The target was the Ig-like domain-containing cytochrome c-type biogenesis protein H from an unclassified Elusimicrobiota bacterium, or possibly one domain of it.

Target sequence: MRARALACLAAALFAGACVPSSESAKLRVQGAITAAPHLQRKAEQSDFVLLIVAMNAGGVPVAVRRVLHPKLPLDYALTEEDLVLPGPVRGPLTVKVHASTHGQAGITTHGDLGGTHPGPVDTEAREVNIVIDREF

The binder was a nanobody, numbered here straight along its chain.

Starting sequence: QVQLVESGGGLVQPGGSLRLSCAASGFTLSDYSVNWYRQVPGQGLEWVTSILSEGFTFYADSVKGRFTVSRDNPKSTVSLQMNSLKPEDTGVYYCMAFRVRPKRSYHWGQGTQVTVSS

This is the structural model for those sequences.
């Protein structure tokens, strides 16, 4: 509970974005990824890549983990190693998976698969299970 | 000495296109994710798009299908192609580079103005 200097006073010229420079709440989201029975074989194709994505309340991706050649069920974790933005990660998070041959979660093409953990996710949640149940 | 600089902003009519550039000097961009934000005066920053060091891309719903982000690691640049521009795309566009390894680092650009008006 120590007072912390905000490290971004110079960034006030850019609308005051502040990024704390010290230790923050850890990101460690854990769970399993499975597929609906009719999608199992497709989801395990050797050319598929899973992208496991955590998004903040604003819909912004904050952490992304890539898994090549997925075998389901897959135990996964998102940690600070997977961060794509600076600063502390704050819940609630939305955690989802996108499966595709192109590996780009923001672009959906025909034949991609997906799934989303139902409900909000805390930054250190366990049992954040995701079922791949959508085909695009 | 270390800089990230946006360019390519300007005035364009609705339906037009612009290409923004985000160029690094004094450091190598290849280990960084690059994020584009925009700001309308009097409002906070709005996230627009991100491109990871490996080339994966993410887009805000408001720009999907119209904007394309890409990177050119040999040139240490990231580009944002903006098509089918609308008045609500008006704002100052900032790029920000971030990496976790080997040392957690980030850099902000100073912004480039985009104005979409008839």
């Amino acid at each position: 509970m120590r007072a912390r200097a905000l490290a971004c006073l110079a960034a006030a010229l850019f609308a005051g974005a502040c990024v704390p420079s010290s230790e923050s709440a850890k990101l460690r989201v854990q769970g399993a990824i499975t597929a609906a029975p009719h999608l199992q074989r497709k989801a395990e194709q050797s050319d598929f890549v899973l992208l496991i994505v955590a998004m903040n309340a604003g819909g912004v991706p904050v952490a992304v983990r890539r898994v090549l050649h997925p075998k389901l069920p897959l135990d996964y974790a998102l940690t600070e190693e997977d961060l794509v933005l600076p600063g502390p990660v704050r819940g609630p998070l939305t955690v989802k998976v996108h499966a595709s041959t192109h590996g780009q979660a923001g672009i959906t093409t025909h034949g991609d698969l997906g799934g989303t953990h139902p409900g909000p996710v805390d930054t250190e949640a366990r049992e954040v299970n995701i079922v791949i149940d959508r085909e695009f | 000495q270390v800089q990230l600089v946006e360019s390519g902003g300007g005035l364009v009519q609705p339906g037009g296109s612009l290409r923004l550039s985000c160029a690094a000097s004094g450091f190598t961009l290849s280990d960084y994710s690059v994020n584009w934000y925009r700001q309308v005066p009097g409002q906070g920053l709005e996230w627009v798009t991100s491109i990871l060091s490996e080339g994966f891309t993410f887009y805000a719903d408001s720009v999907k299908g119209r904007f394309t982000v890409s990177r050119d690691n040999p040139k240490s640049t990231v580009s944002l192609q903006m098509n089918s521009l609308k008045p609500e795309d008006t704002g100052v566009y900032y790029c920000m580079a971030f990496r976790v390894r080997p040392k957690r680092s980030y850099h902000w650009g100073q912004g480039t103005q985009v104005t979409v008006s008839s």

The site on the target included strand residues L51, V53, V64 and R66, helical E80 and E81, and loops around P61, L83 to P86 and G103 to G106. Every structure and outcome here came from a computer prediction, and none from an experiment. Each variant was made from, and compared with, the best design so far, the parent sequence.

We began with S33H in CDR1, where the serine hydrogen-bonded to the backbone of target V84. Predicted binding was greatly improved, and this became the parent sequence. The histidine packed against V84, suggesting that covering this valine was worth more than the hydrogen bond. Elsewhere, binder V100 gained contact with target E81, and binder Y59 left target I107.

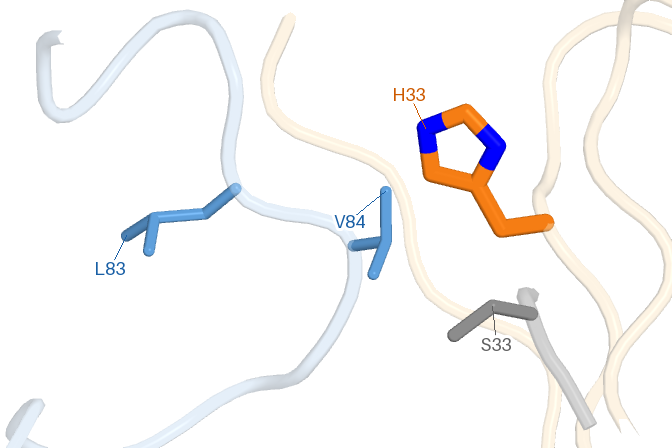
S33H beside target L83 and V84, with the old side chain gray, the new one orange and the target blue. These views use one predicted model apiece and draw its polar contacts as dashes; a bond that most other predictions lack is treated as absent in the text.

F56D, in CDR2, replaced a ring that lay on target L51 and R66. Predicted binding was essentially unchanged, so the parent stayed. The aspartate still touched L51, formed a salt bridge with R66 and hydrogen-bonded to the backbone of target A105, perhaps an even trade for the ring.

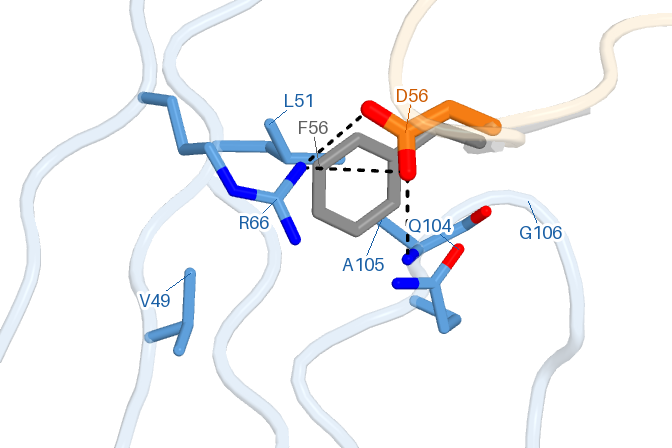
F56D near target L51, R66 and A105.

Next came G55N, T57F, F58Y and V100L together. Binder G55 and T57 made backbone hydrogen bonds with target G106, while F58 rested on target V53, P61 and V64, and V100 on target E81 and L83. Predicted binding was sharply reduced. The model could not place the nanobody reliably, and no single mutation could be blamed.

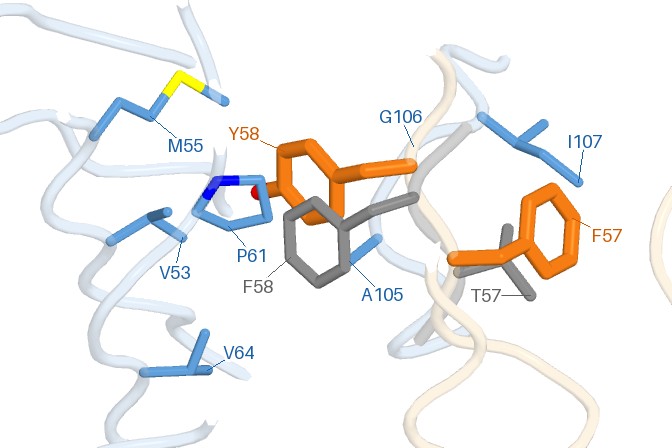
F58Y and T57F near target V53, P61, V64 and G106.

F56L returned to the ring on target L51 and R66. This reduced predicted binding. The leucine kept only L51 and the pose shifted, so hydrophobicity alone did not seem to be what this position needed.

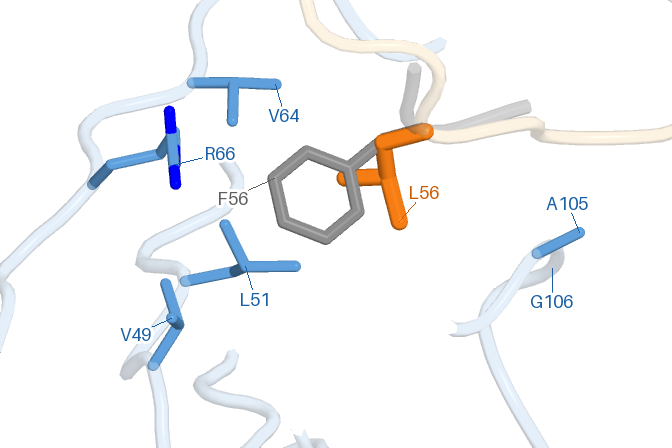
F56L near target L51 and R66.

In CDR3, F98V changed a residue that spanned target L83, V84, L85 and P86. Predicted binding was greatly reduced, with no dependable pose. Valine was probably too short to cover that nonpolar stretch.

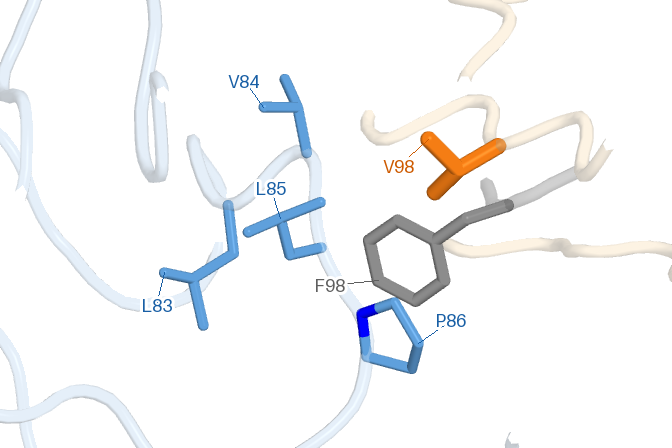
F98V beside target L83 to P86.

Another variant combined N35H, F98Y, R104W and Y106W. Binder N35 touched target L85, F98 covered that same loop, R104 paired with target E80, and Y106 lay on target P86. The result was reduced predicted binding. H35 hydrogen-bonded to the V84 backbone, Y98 to the L85 backbone, and W106 stayed on P86. However, Y98 lost L83, W104 gave up the salt bridge and only brushed P86, and binder V100 left E81. Together, those losses may have outweighed the new bonds.

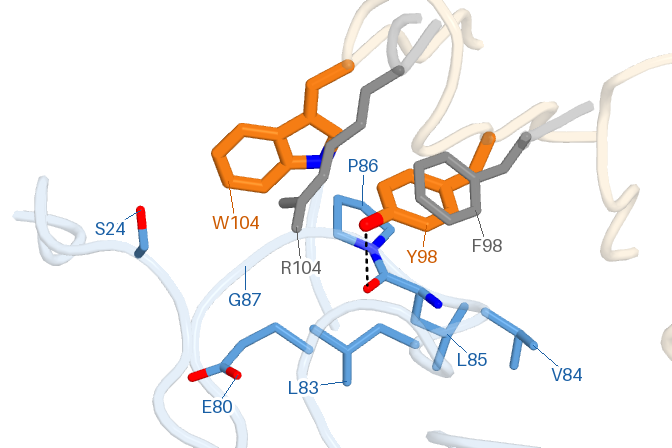
F98Y and R104W near target E80 and L83 to P86.

F98Q put an amide in place of the ring on target L83 to P86. Predicted binding was severely reduced, and no convincing complex emerged. Since neither glutamine nor valine sufficed, the position appeared to need a broad nonpolar face.

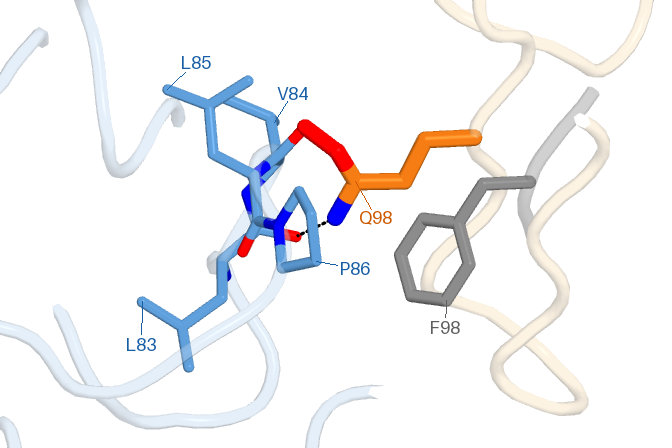
F98Q beside target L83 to P86.

Y106T shortened the binder tyrosine that lay on target P86. It improved predicted binding and joined S33H in the parent sequence. The threonine hardly reached P86, so the contacts did not explain the gain.

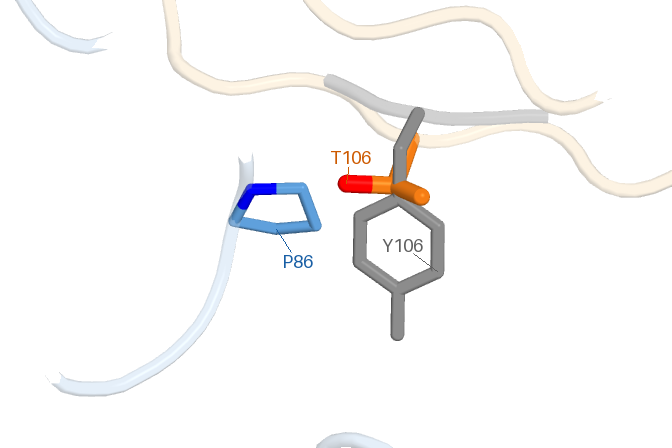
Y106T beside target P86.

Then came L52N, F56L, F98Y and R104Y. Binder L52 sat on target V64 and V84, F56 on target L51, R66 and G103, and F98 on the L83 to P86 loop, while R104 paired with target E80. Predicted binding was strongly reduced, and the pose became uncertain. F56L had been unfavorable alone, but any of the others could have contributed.

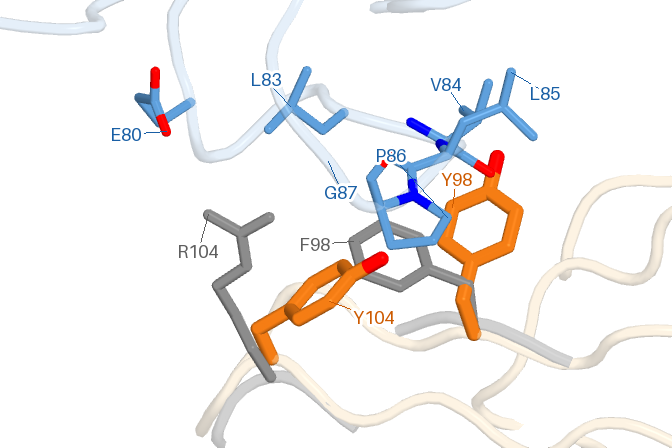
F98Y and R104Y near target E80 and L83 to P86, with the variant laid onto the parent's pose.

L52I rearranged the leucine that touched target V64 and V84. Predicted binding held steady, and the mutation was not kept. Isoleucine met both valines, as one might expect from a nonpolar side chain of equal size.

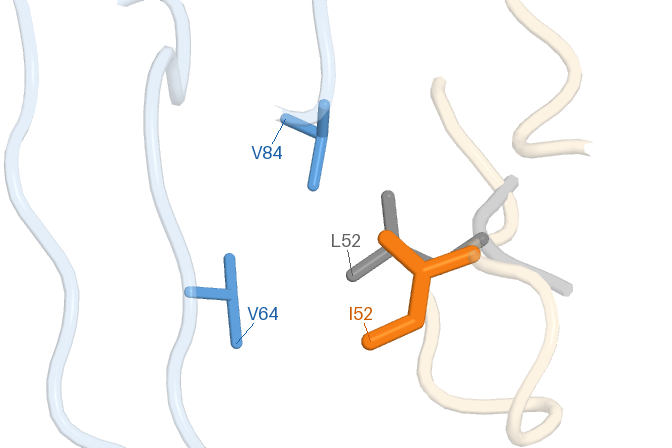
L52I beside target V64 and V84.

H33S reverted the histidine lying against target V84. Predicted binding was reduced. The serine recovered its backbone hydrogen bond, which again seemed to be worth less than the packing.

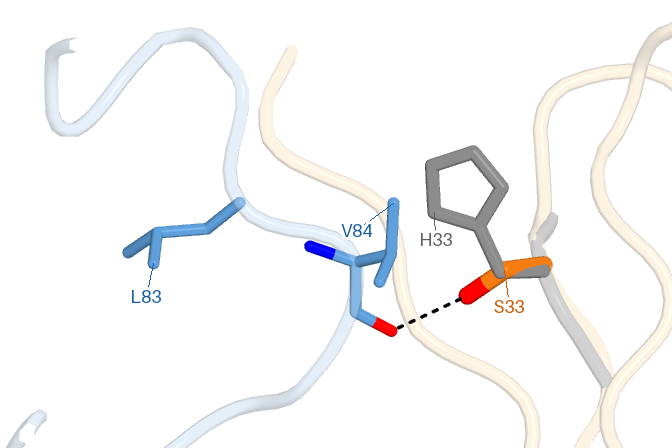
H33S beside target L83 and V84.

With F56S, the ring on target L51, R66 and G103 gave way to a small hydroxyl side chain. Predicted binding stayed about level, and so the parent remained. Serine only grazed target L51 and Q104, and binder R104 lost its salt bridge to target E80. The ring was apparently dispensable, although the contacts left it unclear why serine fared better than leucine.

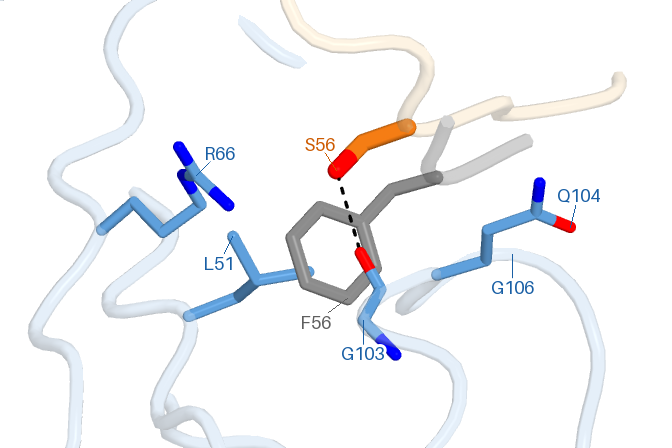
F56S near target L51, R66 and G103.

S50E, E54T, T57Y and V100A went in together. Binder S50 and E54 lightly touched target P61 and R66 respectively, T57 hydrogen-bonded to the target G106 backbone, and V100 lay on target E81 and L83. This set reduced predicted binding. E50 reached V84, T54 packed on R66, and Y57 lay along target A105 to I107 without the hydrogen bond. A100 made only faint contact, and binder N35 and R104 lost their partners. A charge against V84 may have been costly, but it was not tested alone.

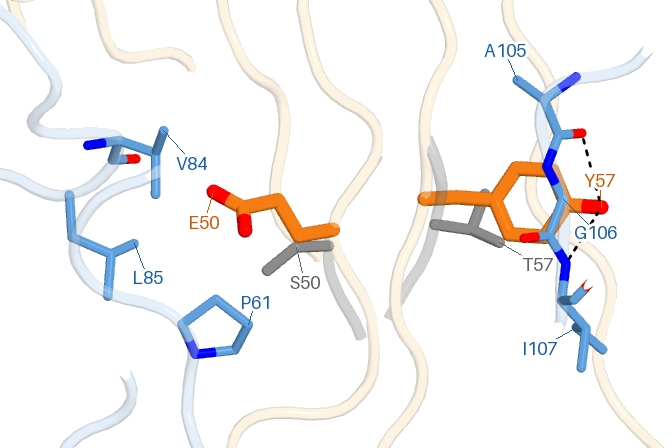
T57Y and S50E near target P61, V84 and A105 to I107.

Another combination was H33N, L52F, E54D and F58Y. Binder H33 and L52 shared target V84, with L52 also on V64. E54 brushed target R66, and F58 covered target V53, P61 and V64. Predicted binding was drastically reduced, leaving no trustworthy pose. Disturbing several packing residues at once may have been too much.

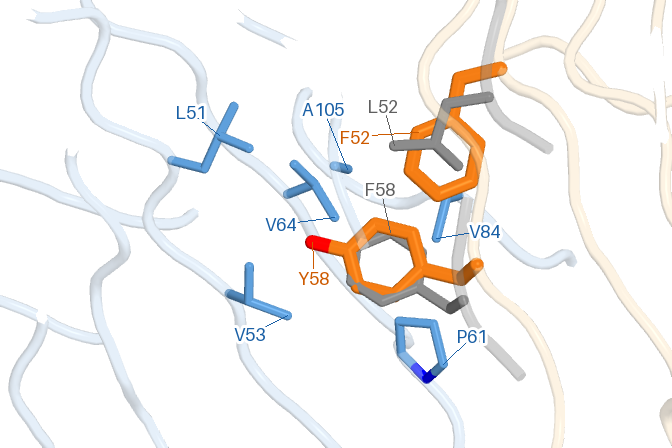
F58Y and L52F near target V53, P61, V64 and V84.

F58Y by itself added just a hydroxyl to the ring on target V53, P61 and V64. Even so, predicted binding was greatly reduced. The tyrosine kept those neighbors and also reached target M55, A105 and G106, while binder R104 lost target E80. Burying a hydroxyl in this nonpolar patch was the likely cost, and it may have contributed in both combinations containing F58Y.

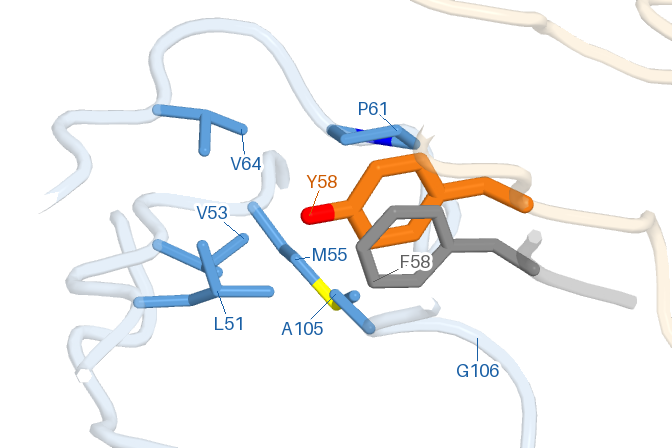
F58Y near target V53, M55, P61 and V64.

T106D added a charge where the binder threonine skimmed target P86. There was no real change in predicted binding, and threonine stayed. The aspartate packed on P86, binder N35 bonded to the target V84 backbone, and binder F56 reached target V49. The R104 salt bridge was lost, so these shifts may have cancelled.

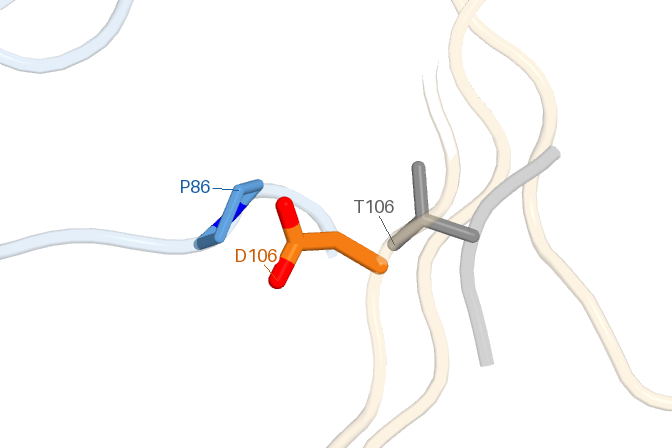
T106D beside target P86.

S50L, L52I, F56D and S105E formed another variant. Binder S50 grazed target P61, L52 sat on target V64 and V84, and F56 lay on target L51, R66 and G103. S105 had no lasting contact. Predicted binding was improved, and all four entered the parent sequence. L50 packed on both P61 and V84, I52 loosened its contact with the valines, D56 paired with R66, and E105 stayed clear. Binder N35 traded target L85 for a hydrogen bond to the V84 backbone, and the R104 salt bridge disappeared. L52I and F56D had each been neutral alone, making L50 a plausible but unproven source of the gain.

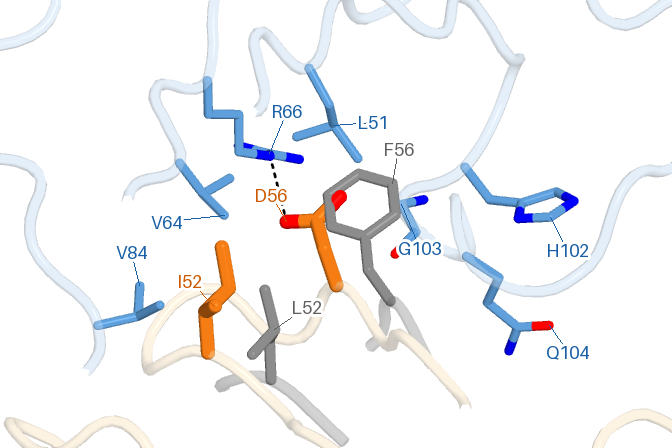
F56D and L52I near target L51, V64, R66 and V84.

M96E changed a CDR3 methionine resting on target P86. Predicted binding was unchanged, and methionine was retained. Glutamate also packed on the proline, perhaps through the nonpolar part of its side chain.

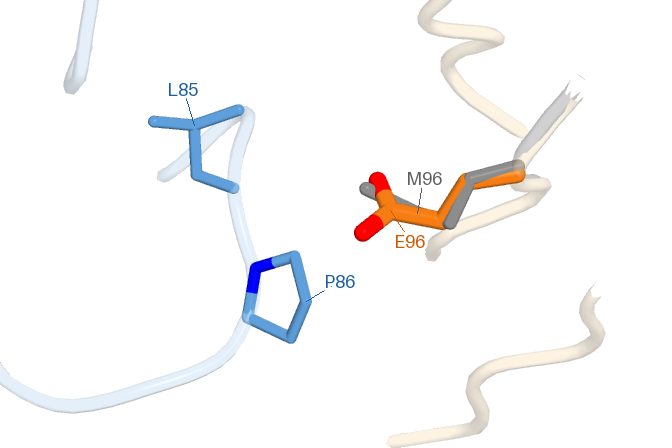
M96E beside target L85 and P86.

The best design therefore carried S33H, S50L, L52I, F56D, S105E and Y106T. Its interface was modelled confidently, and its predicted binding was greatly improved over the start.

Final sequence: QVQLVESGGGLVQPGGSLRLSCAASGFTLSDYHVNWYRQVPGQGLEWVTLIISEGDTFYADSVKGRFTVSRDNPKSTVSLQMNSLKPEDTGVYYCMAFRVRPKRETHWGQGTQVTVSS

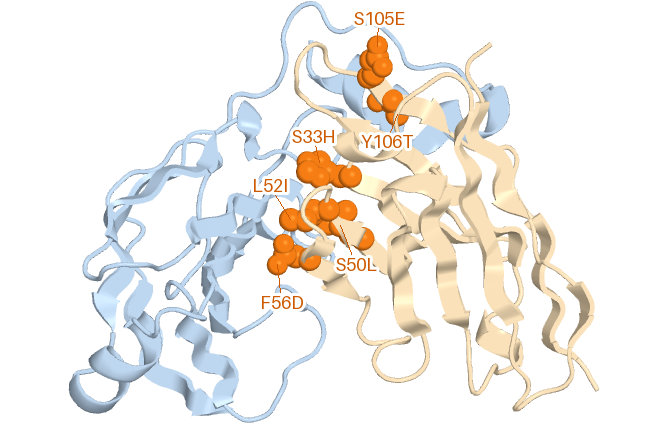
The final complex, with the target pale blue, the binder pale orange and side chains that differ from the start as orange spheres.

For this target, the predictions favored a nonpolar core built on two binder phenylalanines, F58 on target V53, P61 and V64, and F98 along target L83 to P86. Around them they favored histidine over serine at binder 33 and a design with aliphatic residues at 50 and 52, all near target V84. Binder W47 covered target V60 and P61, and T57 held the target G106 backbone.

At the edges, binder D56 and R101 paired with target R66 and E81, though position 56 also accepted phenylalanine or serine, and the salt bridge to target E80 was dispensable. Near target P86, threonine or aspartate suited binder 106, and methionine or glutamate suited 96. The predictions argued against tyrosine at binder 58, valine or glutamine at 98, and leucine at 56.